# Reviewing a nanobody against a CinA C-terminal domain-containing protein

The starting design is a 123-residue nanobody, modelled against a CinA C-terminal domain-containing protein with its CDR3 lying along a target strand.

Starting nanobody: QVQLVESGGGLVQAGGSLRLSCAASGSDDDDYLIGWYRQAPGKERELVAAIFDVSITIYADSVKGRFTISRDNAKNTVYLQMNSLKPEDTAVYYCNFLDLYAEYGRFSVKSYWGKGTPVTVSS

Target, possibly one domain of the full protein: MLDVPAALIAQMGSVSEEVAGAMATGALGSSNAHVAVSTTGIAGPTGAVPGKPVGTVCFGWANADTVHTERLVFSGDRRAVREQTVIHALQGLLRFIN

A model of the two together, with the target as the first chain:
């Protein structure tokens, strides 16, 4: 993952609110954007780890001043998880930019 | 630089209809999210409706069933059809254009706002 310290990934796992937050803030640092949005998750059918079942997705929304993160567990197959992830990311963006 | 022009606002009696337009120019990307927000006097600005691609639409609960958002990609224009208008819909309506640049696992966003178009719904 671009601009995410390897030590953070090792400590928190790549699917975590901490990593999602770092991904979003890192995207701002590598662009001239006003906001960045990140997702990291387990769409399946495999990849679950203890405490993080298939369907676990973490989000980050960041601007120059703040970062907001969230963790959700979506139901359904890989396609359904991906679709719900996109919709939720966009809904959060619409709230965050306002 | 993206330029946004809102139009279609005005004075209308309760129960009436208006159609707002947001014409966008200056974008060289196809991946964008366009939303309508509104701000009534003394209130915070709130999301009304948004559209991404041709299939993902989002509506505030207060406007569901009365308002319809749509887009014409050939004209780079987004429409808000407002039916069954109520005095509570009185506000300045703002178009918001979010230009999305995707990268692995994330996207960067540039946000642009129109100047607003006033809507007054009289009782």

All structures and binding effects described here are computed predictions, with none measured. Numbering is sequential along each chain and follows no antibody scheme.

The binder's G105, F107 and V109 form backbone hydrogen bonds with the target between H34 and T39. Alongside this pairing, binder L33, L47, A50, F52, I58 and L98 cover a target helix carrying L90, Q91, L93, L94 and I97. At the end of that helix, framework residues Y37 and R45 hydrogen-bond to the target's L94 backbone and N98, respectively.

## 1. Position 108

Changing S to D at position 108 makes predicted binding far weaker. The CDR3 serine donates or accepts a hydrogen bond at target S31, while the aspartate candidate has no reliable docked arrangement. A charge may be hard to accommodate here, but there are no new contacts to confirm that. The starting design remains the current lead.

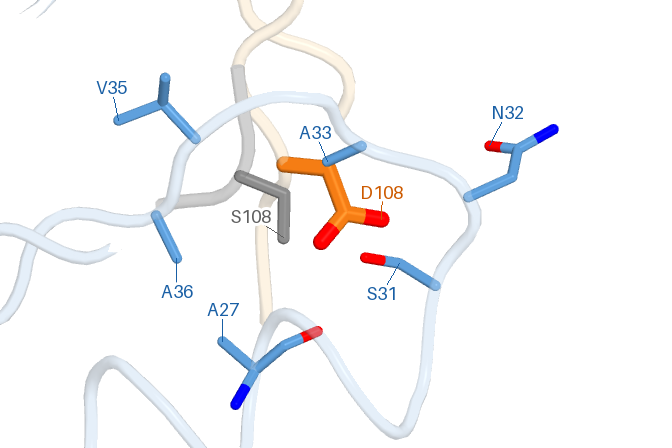
S to D at position 108 is overlaid on the earlier pose, with the old side chain gray, the new one orange and target residues including A27, S31 and A33 blue. The close-ups each come from a single predicted structure, whose polar contacts are dashed; a bond that most other predictions lack is treated as absent in the text.

## 2. Position 107

With F to L at position 107, predicted binding is stronger, and this candidate becomes the current lead. The backbone bond to target V37 survives, while side-chain packing moves from V37 to target V4 and L8. Binder D31 and F52 also reach the target's N-terminal segment, although R106 loses its contacts there, including a salt bridge to target D3. Leucine may fit better beside this segment than the bulkier ring.

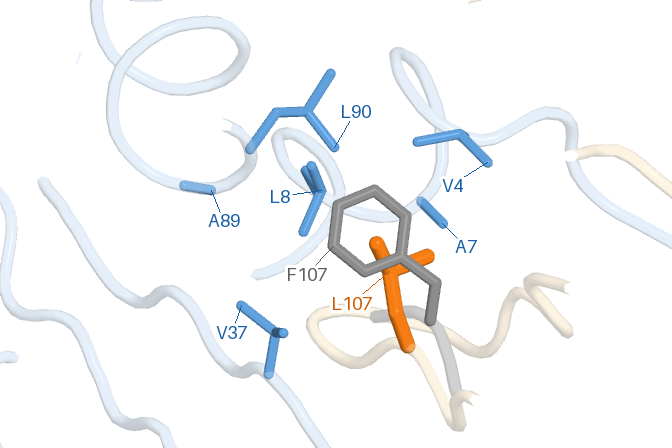
F to L at position 107 is shown with target V4, L8 and V37.

## 3. Position 111

S to D at position 111 weakens predicted binding and is dropped. This CDR3 residue keeps its backbone bond to target H34 and adds a side-chain bond, but binder Y37 loses contact with target I97. The extra hydrogen bond may not repay the lost packing and the cost of drawing a carboxylate away from water.

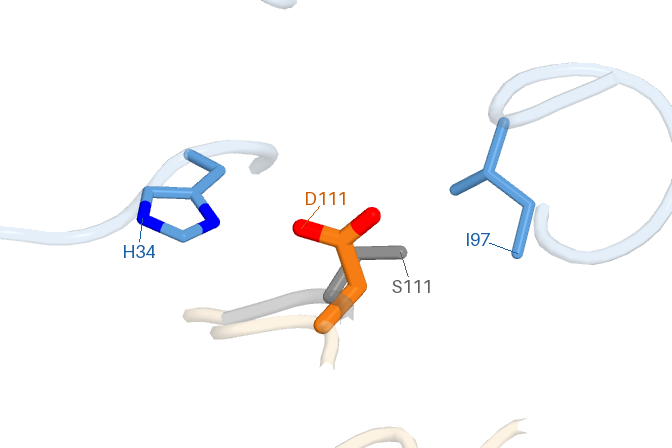
S to D at position 111 appears beside target H34 and I97.

## 4. Positions 33, 105 and 111

This candidate combines L to F at position 33, G to S at position 105 and S to F at position 111, and its predicted binding is weaker than the current lead's. In CDR1, F33 gives up leucine's hold on target L90 and L94. In CDR3, S105 keeps the backbone bond to target T39 but loses the one to A7, while F111 adds packing against target H34 and I97. Binder R45 also loses a hydrogen bond to target N98. No single change can be blamed, and none is kept.

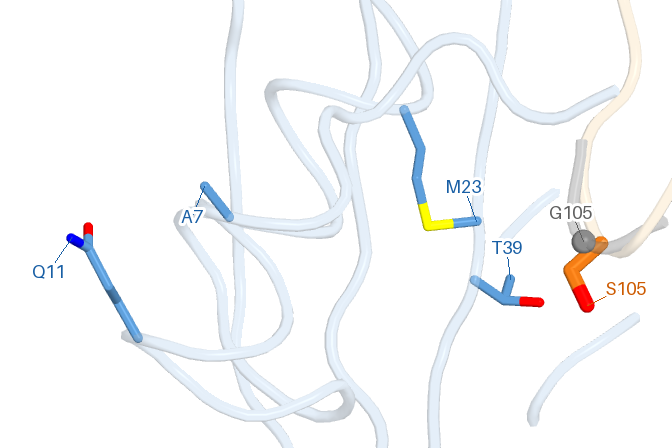
G to S at position 105 is shown with target A7, Q11, M23 and T39.

## 5. Positions 52 and 111

Together, F to Y at position 52 and S to N at position 111 give stronger predicted binding, and both enter the current lead. In CDR2, tyrosine retains the ring's contacts with target V4, P5 and L90 and adds L2. N111 preserves the backbone bond to target H34 and now rests against that residue, without the charge aspartate brings. Both additions plausibly help, but their contributions cannot be separated.

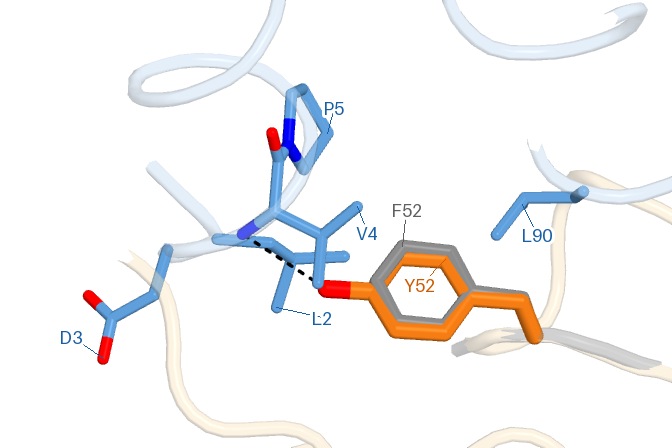
F to Y at position 52 is shown among target L2, V4, P5 and L90.

## 6. Position 106

R to V at position 106 leaves predicted binding about the same, so the current lead stands. Valine still lies against M23 and A27 on a target helix but cannot make arginine's hydrogen bond to the M23 backbone. This suggests that neither that bond nor the positive charge is essential.

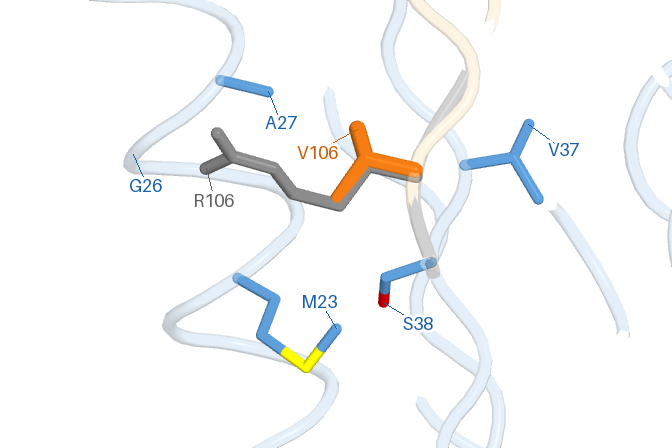
R to V at position 106 appears with target M23, A27 and S38.

## 7. Position 106

After R to L at position 106, predicted binding is essentially unchanged, and arginine stays. Leucine also forgoes the hydrogen bond, keeps target M23 and A27, and reaches S38. The nonpolar part of arginine's side chain probably does much the same job as either aliphatic replacement.

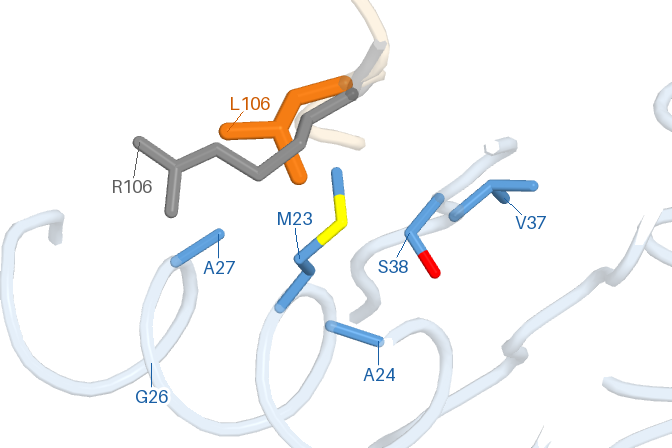
R to L at position 106 is drawn with target M23, A24, A27 and S38.

## 8. Position 102

A to P at position 102 makes no appreciable difference to predicted binding and is not adopted. The CDR3 alanine touches target D3, and proline extends this to V4. The loop seems to tolerate a more restricted backbone without profiting from it.

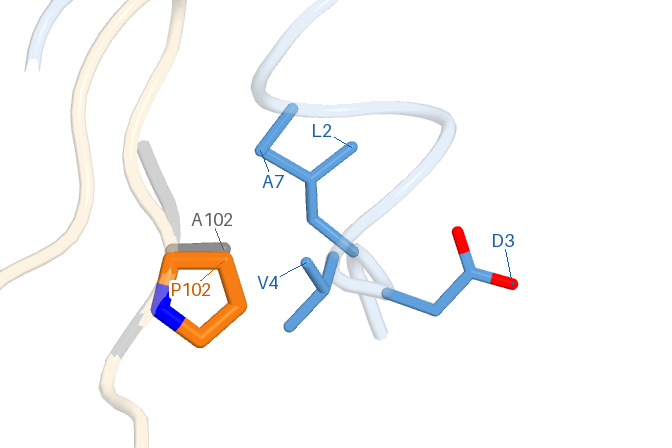
A to P at position 102 is shown near target D3 and V4.

## 9. Positions 52, 98 and 105

Combining Y to H at position 52, L to F at position 98 and G to Y at position 105 makes predicted binding much weaker. In the current lead, these residues engage the target's N-terminal segment and L90, its L93 and I97, and its A7 and T39 backbone, respectively. The candidate cannot be placed on the target with confidence. Crowding by the new rings at 98 and 105 is one possible cause, but nothing isolates it, and all three changes are discarded.

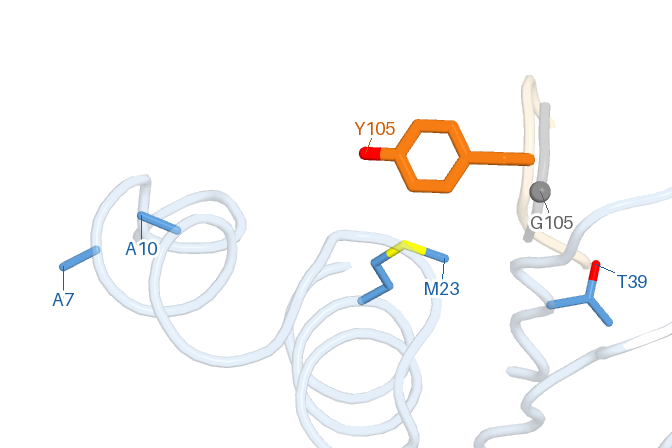
G to Y at position 105 is drawn with target A7, A10, M23 and T39.

## 10. Positions 98 and 106

With L to S at position 98 and R to K at position 106, predicted binding is far weaker, and neither is retained. The CDR3 leucine sits against target L93 and I97, whereas serine only grazes I97. Binder L33, Y37 and R45 each lose a contact along the same stretch. Lysine keeps the packing on target M23 and A27 and loses a hydrogen bond that already appears dispensable, so serine is the likelier cause.

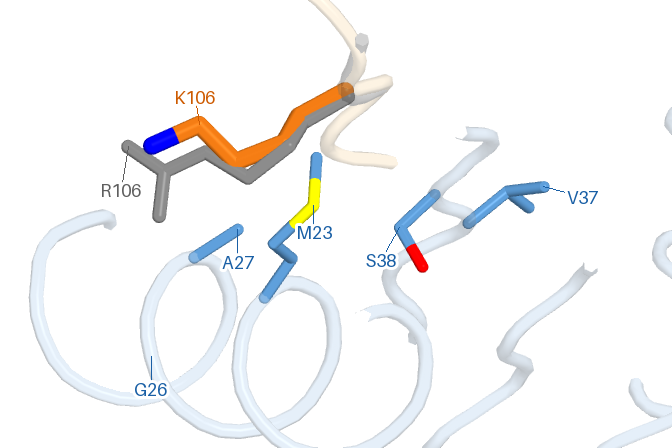
R to K at position 106 appears beside target M23 and A27.

## 11. Position 102

A to L at position 102 yields weaker predicted binding, so alanine stays. The side chain trades target D3 for A7, and binder G105 loses its backbone bond to target T39. Since compact proline is tolerated, leucine's greater reach may be nudging the loop out of place.

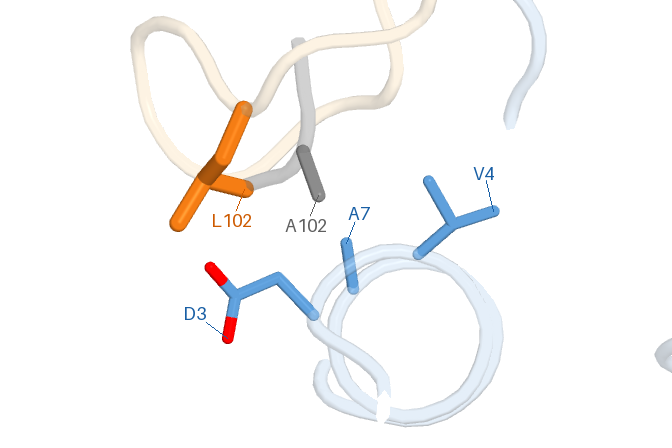
A to L at position 102 is shown with target D3, V4 and A7.

## 12. Position 53

For D to N at position 53, predicted binding stays level with the current lead, which is kept. The CDR2 aspartate has no persistent partner, and asparagine merely brushes target D3. Charge seems to matter little at this peripheral site.

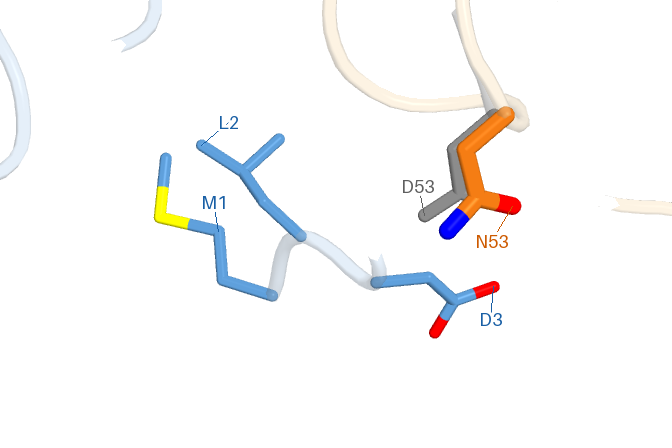
D to N at position 53 is drawn near target M1, L2 and D3.

## 13. Positions 31, 106 and 109

D to R at position 31, R to F at position 106 and V to T at position 109 together weaken predicted binding sharply, and the binder shifts on the target. In CDR1, R31 loses aspartate's faint contact with target D3 and V4. F106 leaves target M23 and A27 for V37, V86 and L90, taking up a backbone bond with V37. T109 no longer pairs with target V35 or packs against V35 and L93, and framework Y37 and R45 let go of target N98.

The strand pairing appears to slip out of register. Either the new ring or the more polar threonine could encourage this, and the whole set is dropped.

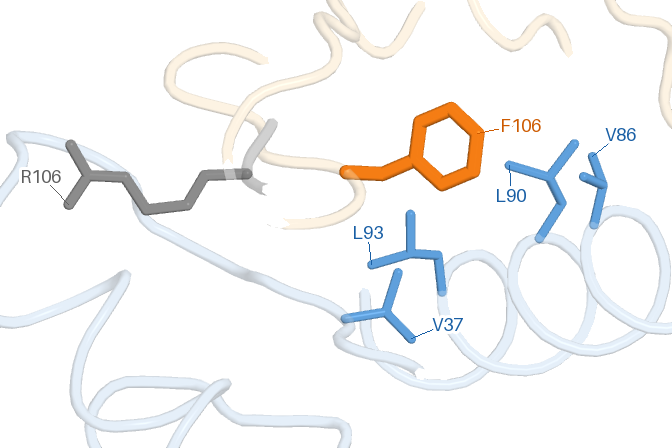
R to F at position 106 is shown with target V37, V86, L90 and L93, with the old binder overlaid on the new pose.

## 14. Position 110

K to L at position 110 has little effect on predicted binding and is not carried forward. The side chain exchanges target N32 for A33 while staying against H34, and binder I58 loses target L94. Extra hydrophobicity at this CDR3 position offers no evident advantage.

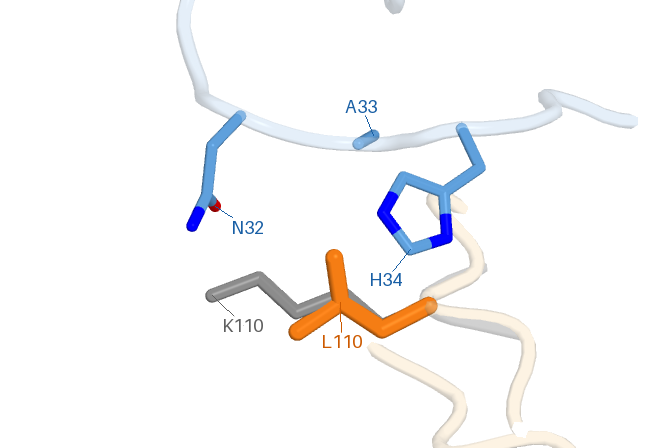
K to L at position 110 appears with target N32, A33 and H34.

## 15. Position 103

Changing E to W at position 103 leaves predicted binding roughly where it is, and the current lead holds. Both residues only skim target A7, so the large ring apparently finds no pocket. Elsewhere in CDR3, A102 gains contact with target V4 and R106 loses its bond to target M23.

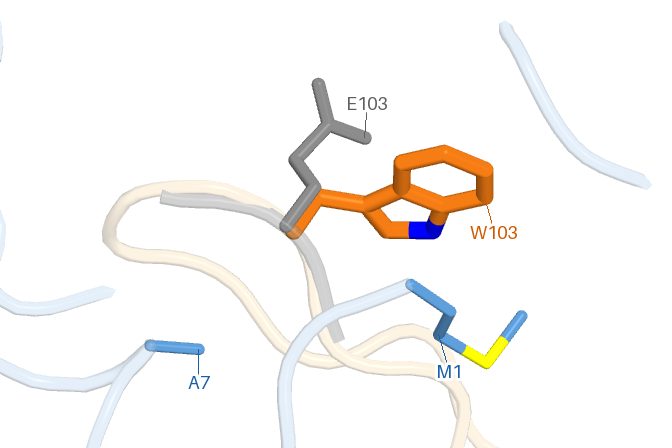
E to W at position 103 is drawn with target M1 and A7.

## 16. Position 98

L to I at position 98 makes predicted binding far weaker, so leucine stays. Isoleucine keeps target I97 but misses L93. Binder L33 also loses target L90, and R45 loses a hydrogen bond to target N98, despite new contacts from binder I58 and N111. The two isomers are similarly hydrophobic, which points to shape: branching next to the backbone probably spoils the fit against the helix.

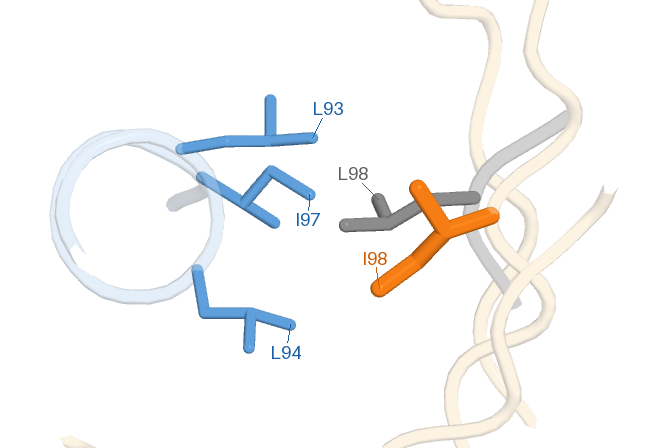
L to I at position 98 is shown beside target L93, L94 and I97.

## 17. Positions 58, 106 and 108

With I to F at position 58, R to V at position 106 and S to L at position 108, predicted binding is stronger, and all three join the current lead. In CDR2, F58 adds target L90 to the existing contacts with Q91 and L94. V106 lies against target M23, A27 and S38. L108 replaces serine's glancing contacts with packing against target A27, A33 and A36.

Binder Y104 also settles against target A27 and S30 and bonds to the S30 backbone, while G105 loses its bond to target T39 and L107 leaves target V4. Valine at 106 is neutral alone, so the gain probably involves F58, L108 or an interplay among the changes.

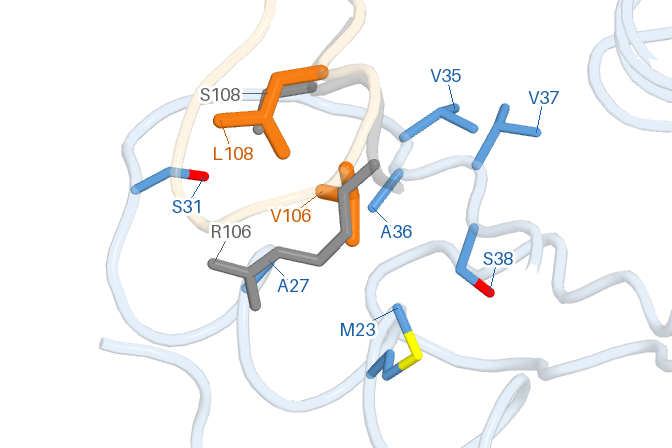
R to V at position 106 and S to L at position 108 are shown with target M23, A27, A36 and S38.

## The resulting design

Candidate 17 is the best overall, with a confidently modelled interface and far stronger predicted binding than the starting design. It differs from the start by carrying Y52, F58, V106, L107, L108 and N111.

Final nanobody: QVQLVESGGGLVQAGGSLRLSCAASGSDDDDYLIGWYRQAPGKERELVAAIYDVSITFYADSVKGRFTISRDNAKNTVYLQMNSLKPEDTAVYYCNFLDLYAEYGVLLVKNYWGKGTPVTVSS

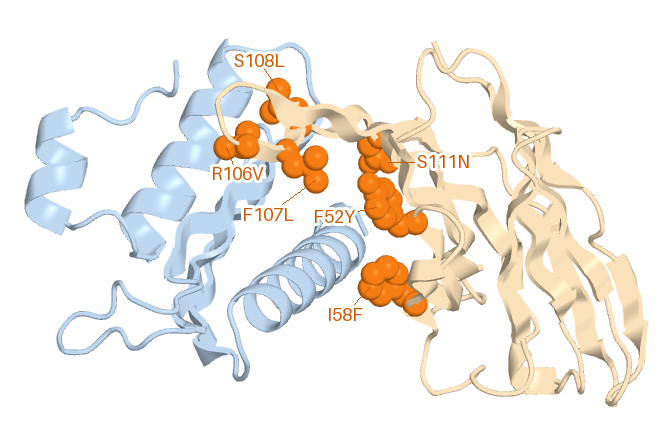
The whole final complex is shown with the target pale blue, the binder pale orange and the side chains that differ from the start as orange spheres.

## What this target wants from a binder

The predictions favor a CDR3 that pairs with the target strand, with binder 107 bonded to target V37 and binder 109 to H34 and V35. Aliphatic side chains suit this stretch: leucine over phenylalanine at 107, valine at 109 and, as part of a combination, leucine at 108. Position 106 accepts arginine, valine or leucine, and neutral asparagine at 111 sits well against target H34.

They also favor close hydrophobic cover of target L90, L93, L94 and I97. Leucine at binder 98 is the clearest requirement, supported by L33 and aromatic residues at 52 and 58. Framework Y37 and R45 hold the end of the helix, and several candidates with weaker predicted binding lose an R45 bond to target N98.

The single changes they disfavor are aspartate at binder 108 or 111, isoleucine at 98 and leucine at 102. Replacing binder L33, G105 or V109 also looks risky, though that evidence comes only from combinations. The changes tried at binder 53, 103 and 110 bring no predicted gain, which suggests that fit along the strand and helix matters more than added bulk or altered charge at the edges.